# Editing a minibinder against 1,4-dihydroxy-2-naphthoyl-CoA hydrolase

The target was a bacterial 1,4-dihydroxy-2-naphthoyl-CoA hydrolase. Its modelled binding site consisted mostly of loops, with neighbouring helix and strand residues, and mixed nonpolar side chains with charged ones.

Target sequence: MSFAYSRTIHFADTDAAGVVYFARYLSICHEAYEEALAAAGIDIKNFFSATGVMIPVSRSETKYLRPLVVGDKILVNARPEFITENTYAVRYEIVKLGKVEKLIAEARTEHVCIDAKTRERQPLPHHLAAWVNQTTTQV

Starting minibinder, 69 residues: NGGREDYEGYSYDEVFALYMQAAQEWLAFHARLDAGEGEMSAEDLATNQAMVQQLMIFEDLMEEKARQQ

The two are predicted to dock like this:
Amino acid sequence: MSFAYSRTIHFADTDAAGVVYFARYLSICHEAYEEALAAAGIDIKNFFSATGVMIPVSRSETKYLRPLVVGDKILVNARPEFITENTYAVRYEIVKLGKVEKLIAEARTEHVCIDAKTRERQPLPHHLAAWVNQTTTQV
Amino acid sequence: NGGREDYEGYSYDEVFALYMQAAQEWLAFHARLDAGEGEMSAEDLATNQAMVQQLMIFEDLMEEKARQQ
Repeated sequence: MSFAYSRTIHFADTDAAGVVYFARYLSICHEAYEEALAAAGIDIKNFFSATGVMIPVSRSETKYLRPLVVGDKILVNARPEFITENTYAVRYEIVKLGKVEKLIAEARTEHVCIDAKTRERQPLPHHLAAWVNQTTTQV
Repeated sequence: NGGREDYEGYSYDEVFALYMQAAQEWLAFHARLDAGEGEMSAEDLATNQAMVQQLMIFEDLMEEKARQQ
């Protein structure tokens, strides 16, 4: 199941040309990811210190279809994807709301769970693994 | 319009001017598509992809040159 995060594009998101920088698209996706974790009961403020892990983004890719400008109302759909016991992806769709929804961009990030001290790969902590596997669990 | 290597000798201000022009062209392209109806054709998608690639090159160069200052 995907998680939906809504927000409005503000002037601070745009450049002098009046469009959202492409790098901002991934930052906005990351906002949706953080909100999805929070909704799943993962308190990001304490989760990484309590588990002793870091989860860097190891790879990202984005397909940009349409511009975003100030005042655009968007929905970011975020869906986790299992890869291995220590890695997962998150797929994103950014849609512009209006009379007709328009697909703005698609993105995918890959995440690797590592020990914060040794930097060695390790299995996802239980709550994170449960969140990542929610889309593969039949209802 | 070319690869990243074509612009490595350009100043931030020169790349910024190219970016502004390319961004306006991209906005105009989509305004025209929105005024027509229906989905983007395969040709429209290819055109968009080329425009986006050029914008990404300029955006990346501007960030890089800003750090060097």

Two binder helices covered the site. Helix 1 ran from the target's Asp15 past Val19 to Arg66 and Pro67, while helix 2 lay against the target's Tyr21, Phe22 and Tyr64. All structures and binding changes here were predicted by computation, not observed in an experiment.

## Design 1: Y19R

The binder's Tyr19, in helix 1, hydrogen-bonded to the target's Asp15 and rested against both Asp15 and Tyr21. Judged against the starting design, the Y19R variant's predicted hold on the target was firmer.

Arg19 kept both neighbours and formed a salt bridge with Asp15, while binder Ala23 and Trp26 gained contact with target Val19. Pairing opposite charges plausibly contributed. This became the running best.

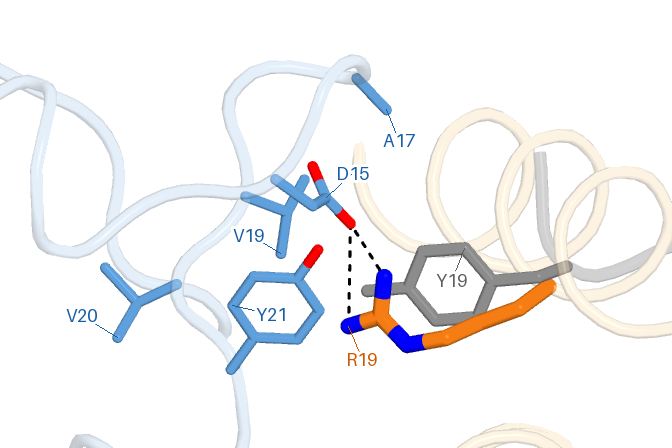
Y19R near target Asp15 and Tyr21, with the old side chain in gray, the new one in orange and target residues in blue. In every panel, a dashed line is a polar contact in that particular model; the text follows the consensus of the predictions, so the two can differ.

## Design 2: E59H

In helix 2, the binder's Glu59 lay against target Tyr21 and Phe22 and hydrogen-bonded to the backbone of target Phe22 and Ala23. E59H helped predicted binding greatly.

His59 touched only Tyr21. Binder Met40 reached target Arg66, but Arg19 kept only its salt bridge and binder Ala23 drew away from Val19. The contacts did not readily explain the gain, though a largely neutral ring may have suited this aromatic patch better than a carboxylate. E59H was carried forward.

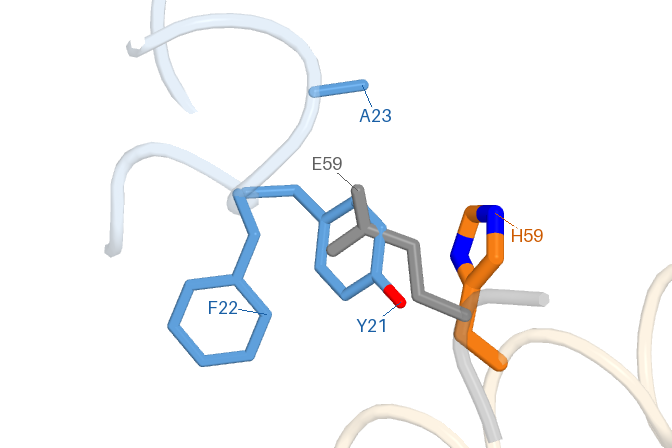
E59H beside target Tyr21, Phe22 and Ala23.

## Design 3: Q53E

The binder's Gln53, in helix 2, had no lasting contact with the target. Relative to the running best, Q53E gave an equivalent binder in the prediction. Glu53 found no partner either, so the added charge probably sat too far away to matter. The edit was not kept.

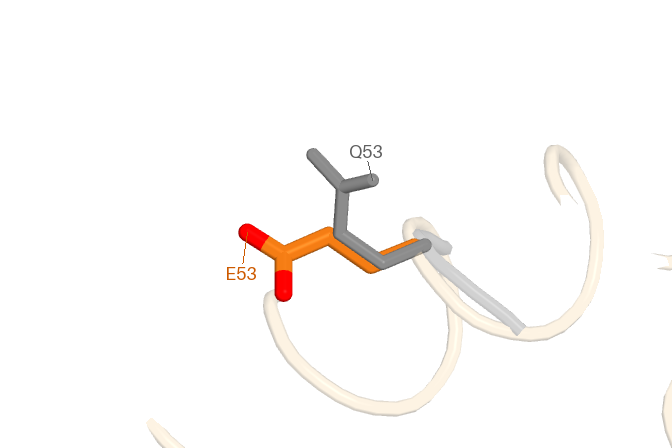
Q53E, with no target residue near enough to draw.

## Design 4: Q24H/H59R

The binder's Gln24, in helix 1, grazed target Ala17, and its His59 rested on target Tyr21. Against the running best, the Q24H/H59R variant's modelled hold was looser.

His24 made no stable contact, while Arg59 stayed on Tyr21 and added a salt bridge to target Asp15. Arg59 may have competed with binder Arg19 for that charge, but either edit could have caused the loss. Both were dropped.

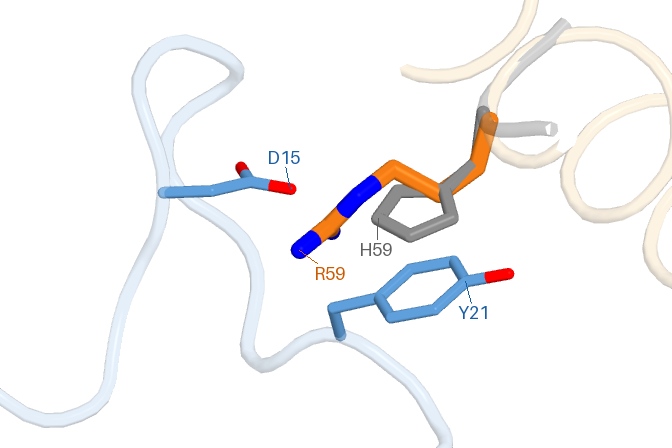
H59R with target Asp15 and Tyr21.

## Design 5: R19Y/G38A

The binder's Arg19 held its salt bridge to target Asp15, and its loop residue Gly38 had no regular partner. Together, R19Y/G38A helped predicted binding.

The restored Tyr19 hydrogen-bonded to Asp15 and lay against target Asp15, Ala17 and Tyr21, while Ala38 stayed off the target. Arginine had been preferred alongside Glu59, so the best residue at position 19 may have depended on position 59, although a contribution from Ala38 could not be excluded. Both edits entered the running best.

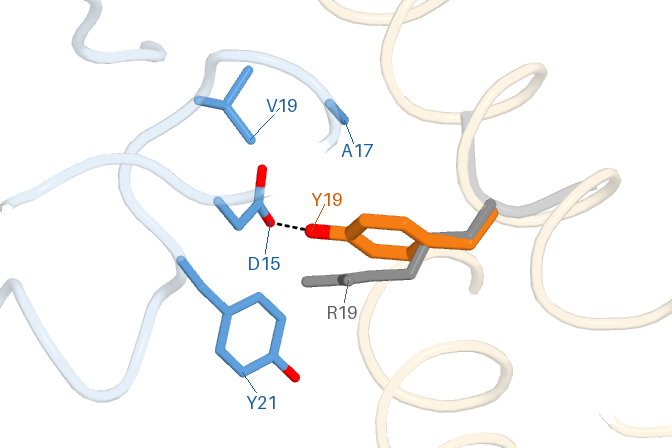
R19Y among target Asp15, Ala17, Val19 and Tyr21.

## Design 6: Y19H/L45F

The binder's Tyr19 spanned target Asp15, Ala17 and Tyr21, while its Leu45, in helix 2, only brushed target Leu65. Relative to the running best, Y19H/L45F was predicted to make a far poorer binder.

Phe45 settled against target Lys63 and Leu65, but His19 scarcely reached Asp15 and Ala17, and the hydrogen bond was gone. Histidine's shorter reach was a likely cause, though neither edit was tried alone. Neither was kept.

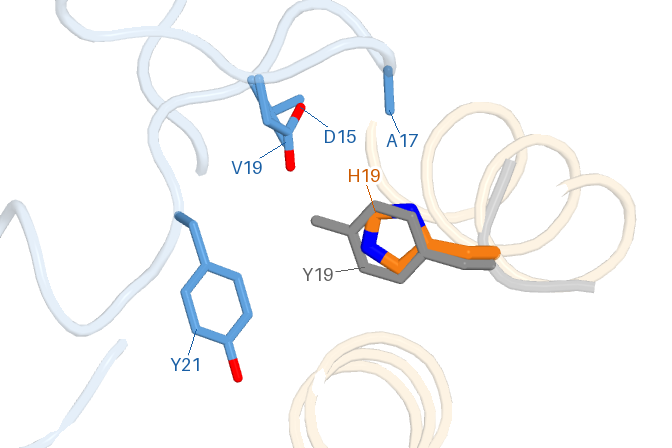
Y19H near target Asp15, Ala17 and Tyr21.

## Design 7: Q53E with Tyr19 and Ala38

The binder's Gln53 still lacked a target partner when Q53E was tried again. Judged against the running best, the variant's computed hold was neither firmer nor looser. Glu53 again stayed clear of the target, and a new hydrogen bond from the binder's Ala38 backbone to target Arg66 brought no evident benefit. The running best stood.

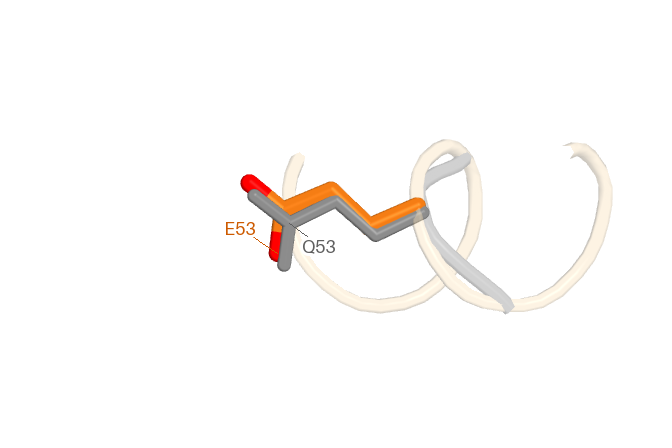
Q53E, with no target residue within drawing distance.

## Design 8: W26Y/H59L

The binder's Trp26, in helix 1, lay across target Phe22, Arg66 and Pro67, and its His59 met target Tyr21. W26Y/H59L hurt predicted binding badly.

Tyr26 retained only Pro67, Leu59 touched Phe22 in place of Tyr21, and binder Tyr19 also lost Tyr21. The smaller ring at 26 probably could not span the same surface, but the damage could not be divided between the edits. Both were dropped.

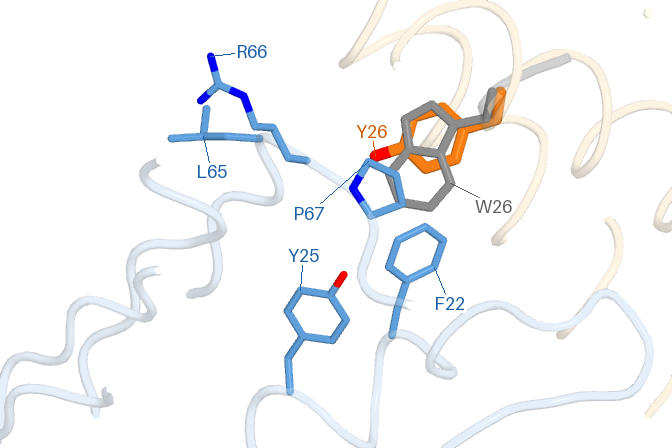
W26Y with target Phe22, Tyr25, Arg66 and Pro67.

## Design 9: L27A

In helix 1, the binder's Leu27 nestled against target Val19 and Pro67. Relative to the running best, L27A made a much poorer binder in the model.

Ala27 lost Val19 and only skimmed Pro67. As a lone edit, this pointed to a need for enough nonpolar bulk to reach both residues and shield them from water. Leu27 stayed.

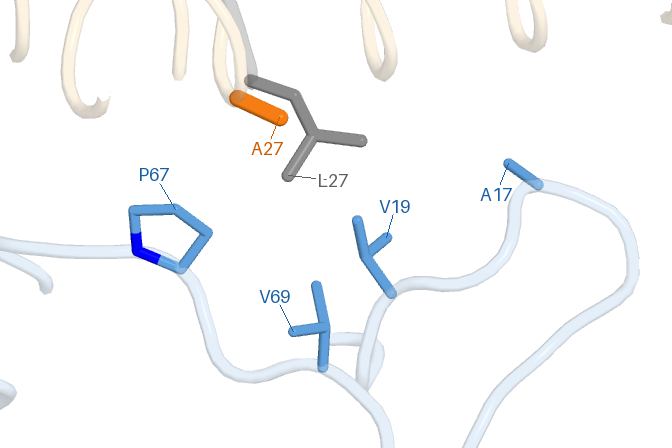
L27A near target Val19, Pro67 and Val69.

## Design 10: Y19Q

The binder's Tyr19 offered its hydroxyl to target Asp15 and also contacted Ala17 and Tyr21. Compared with the running best, the Y19Q variant's predicted hold was looser.

Gln19 made only glancing contact with Asp15 and Tyr21. Polarity alone apparently could not replace tyrosine's reach and flat surface, features that arginine partly shares. Tyr19 was retained.

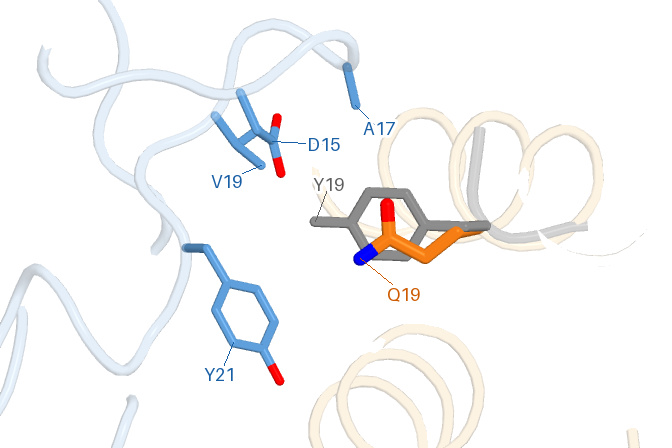
Y19Q beside target Asp15, Ala17 and Tyr21.

## Design 11: F16G

The binder's Phe16, in helix 1, leaned on target Ala16. F16G left predicted binding essentially unchanged. Gly16 had no persistent contact, which suggested that the ring's contact with a small alanine had been worth little. The edit was not carried forward.

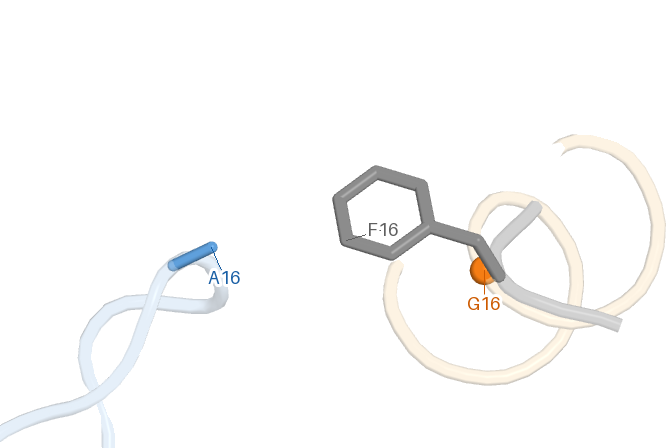
F16G next to target Ala16.

## Design 12: A38W/L55W

The binder's Ala38 had no steady partner, and its Leu55, in helix 2, sat against target Phe22. Relative to the running best, A38W/L55W was computed to make a far poorer binder.

Trp38 remained off the target. Trp55 contacted target Val19, Tyr21, Phe22 and Tyr64, and binder His59 gained Phe22. However, binder Tyr19 lost Tyr21, and binder Trp26 and Val52 lost Phe22. The large ring at 55 may have crowded out its neighbours, though Trp38 could also have disturbed the loop. Neither edit was kept.

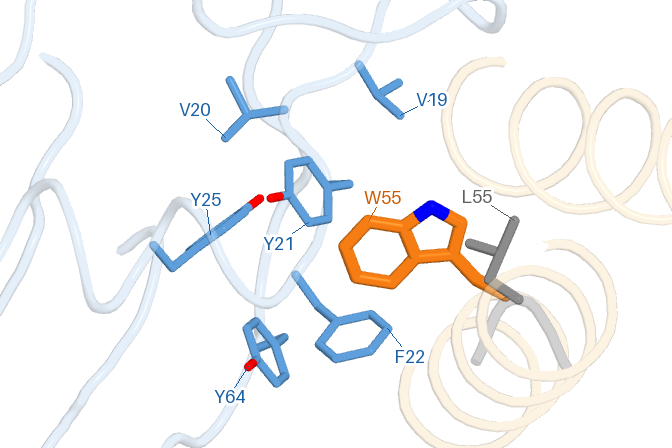
L55W among target Val19, Tyr21, Phe22 and Tyr64.

## Design 13: M20K

The binder's Met20, in helix 1, covered target Ala16 and Ala17. Judged against the running best, the M20K variant's expected hold was about the same.

Lys20 kept Ala17 alone, and binder Ala23 gained target Val19. Lysine's hydrocarbon stem may have partly stood in for methionine. The running best was unchanged.

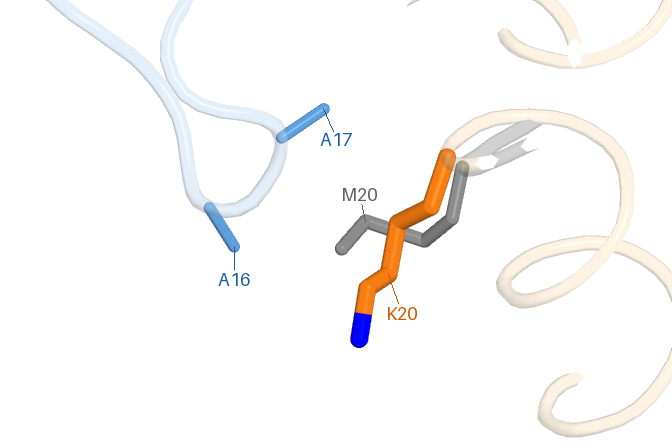
M20K beside target Ala16 and Ala17.

## Design 14: F16N

This edit replaced the binder's Phe16, which touched only target Ala16, with a small polar residue. F16N made no appreciable difference to modelled binding. Asn16 lost the contact, as glycine had, supporting the view that this position contributed little. It was not adopted.

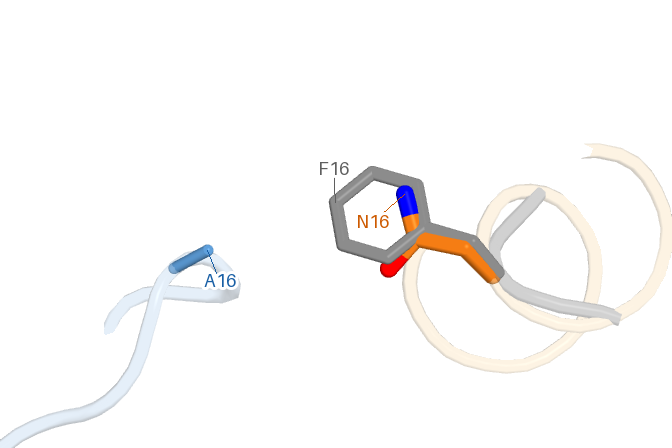
F16N next to target Ala16.

## Design 15: H59Q

The binder's His59 had target Tyr21 as its only partner. Relative to the running best, H59Q was predicted to make a much poorer binder.

Gln59 touched Tyr21 and Phe22 and hydrogen-bonded to the Phe22 backbone, much as glutamate had, while binder Tyr19 lost Tyr21. Because glutamine is neutral, charge alone seemed unlikely to explain histidine's advantage over glutamate. The fit of its ring against Tyr21 may have mattered more. His59 stayed.

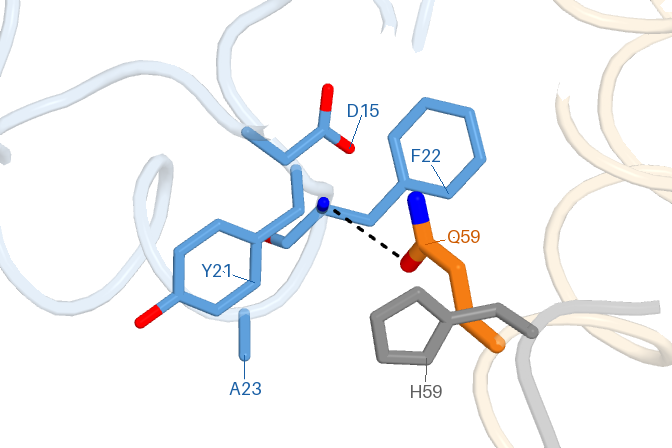
H59Q with target Asp15, Tyr21, Phe22 and Ala23.

## Design 16: A23S/L27I

In helix 1, the binder's Ala23 lightly touched target Ala17, and its Leu27 bridged target Val19 and Pro67. Against the running best, the A23S/L27I variant's predicted hold was looser.

Ser23 met Val19, and Ile27 kept leucine's partners while adding target Val69, so the contacts did not explain the loss. A hydroxyl beside a nonpolar surface, or the lower helix preference of both new residues, might have contributed. Both edits were dropped.

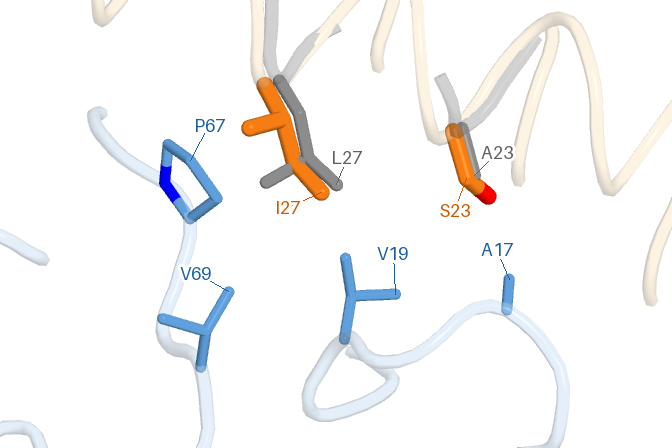
A23S/L27I near target Ala17, Val19, Pro67 and Val69.

## The overall best: G38A/E59H

Design 5 was the overall best and was predicted to bind far better than the start, with a confidently modelled interface. Because position 19 had returned to tyrosine, its only net edits were G38A/E59H.

Final sequence: NGGREDYEGYSYDEVFALYMQAAQEWLAFHARLDAGEAEMSAEDLATNQAMVQQLMIFHDLMEEKARQQ

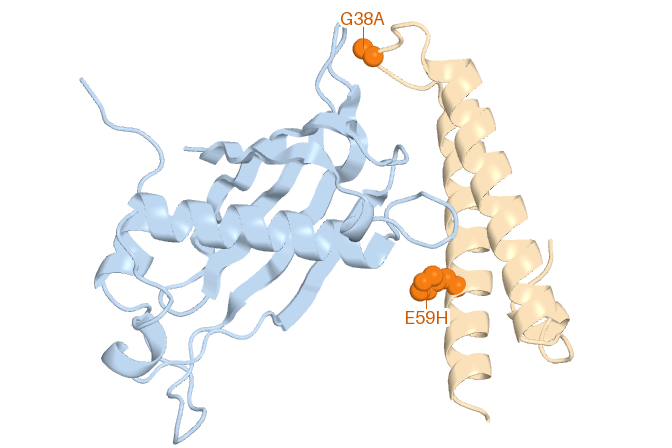
The whole final complex, with the target in pale blue, the binder in pale orange and side chains that differ from the start as orange spheres.

## What this target wanted from a binder

The predictions favored histidine at binder position 59 against target Tyr21, and leucine at 27 across target Val19 and Pro67. At 19 they favored a long side chain able to bond with target Asp15: tyrosine in the best design, arginine when Glu59 was present. Binder Trp26 and Leu55 also appeared worth preserving against target Phe22, although each was changed only in a paired edit.

The remaining interface included untested binder residues. His30 and Asn48 hydrogen-bonded to the target backbone at Leu65 and Tyr64, Asp34 paired with target Lys102, and Val52 and Met56 covered target Phe22 and Tyr64. Binder positions 16, 20 and 53 tolerated the replacements tried.

The predictions disfavored glutamate or glutamine at 59, alanine at 27 and shorter polar residues at 19, and, less certainly, extra bulk at 55. Added contacts did not reliably improve predicted binding, and several of the poorest designs shared the loss of contact between binder Tyr19 and target Tyr21.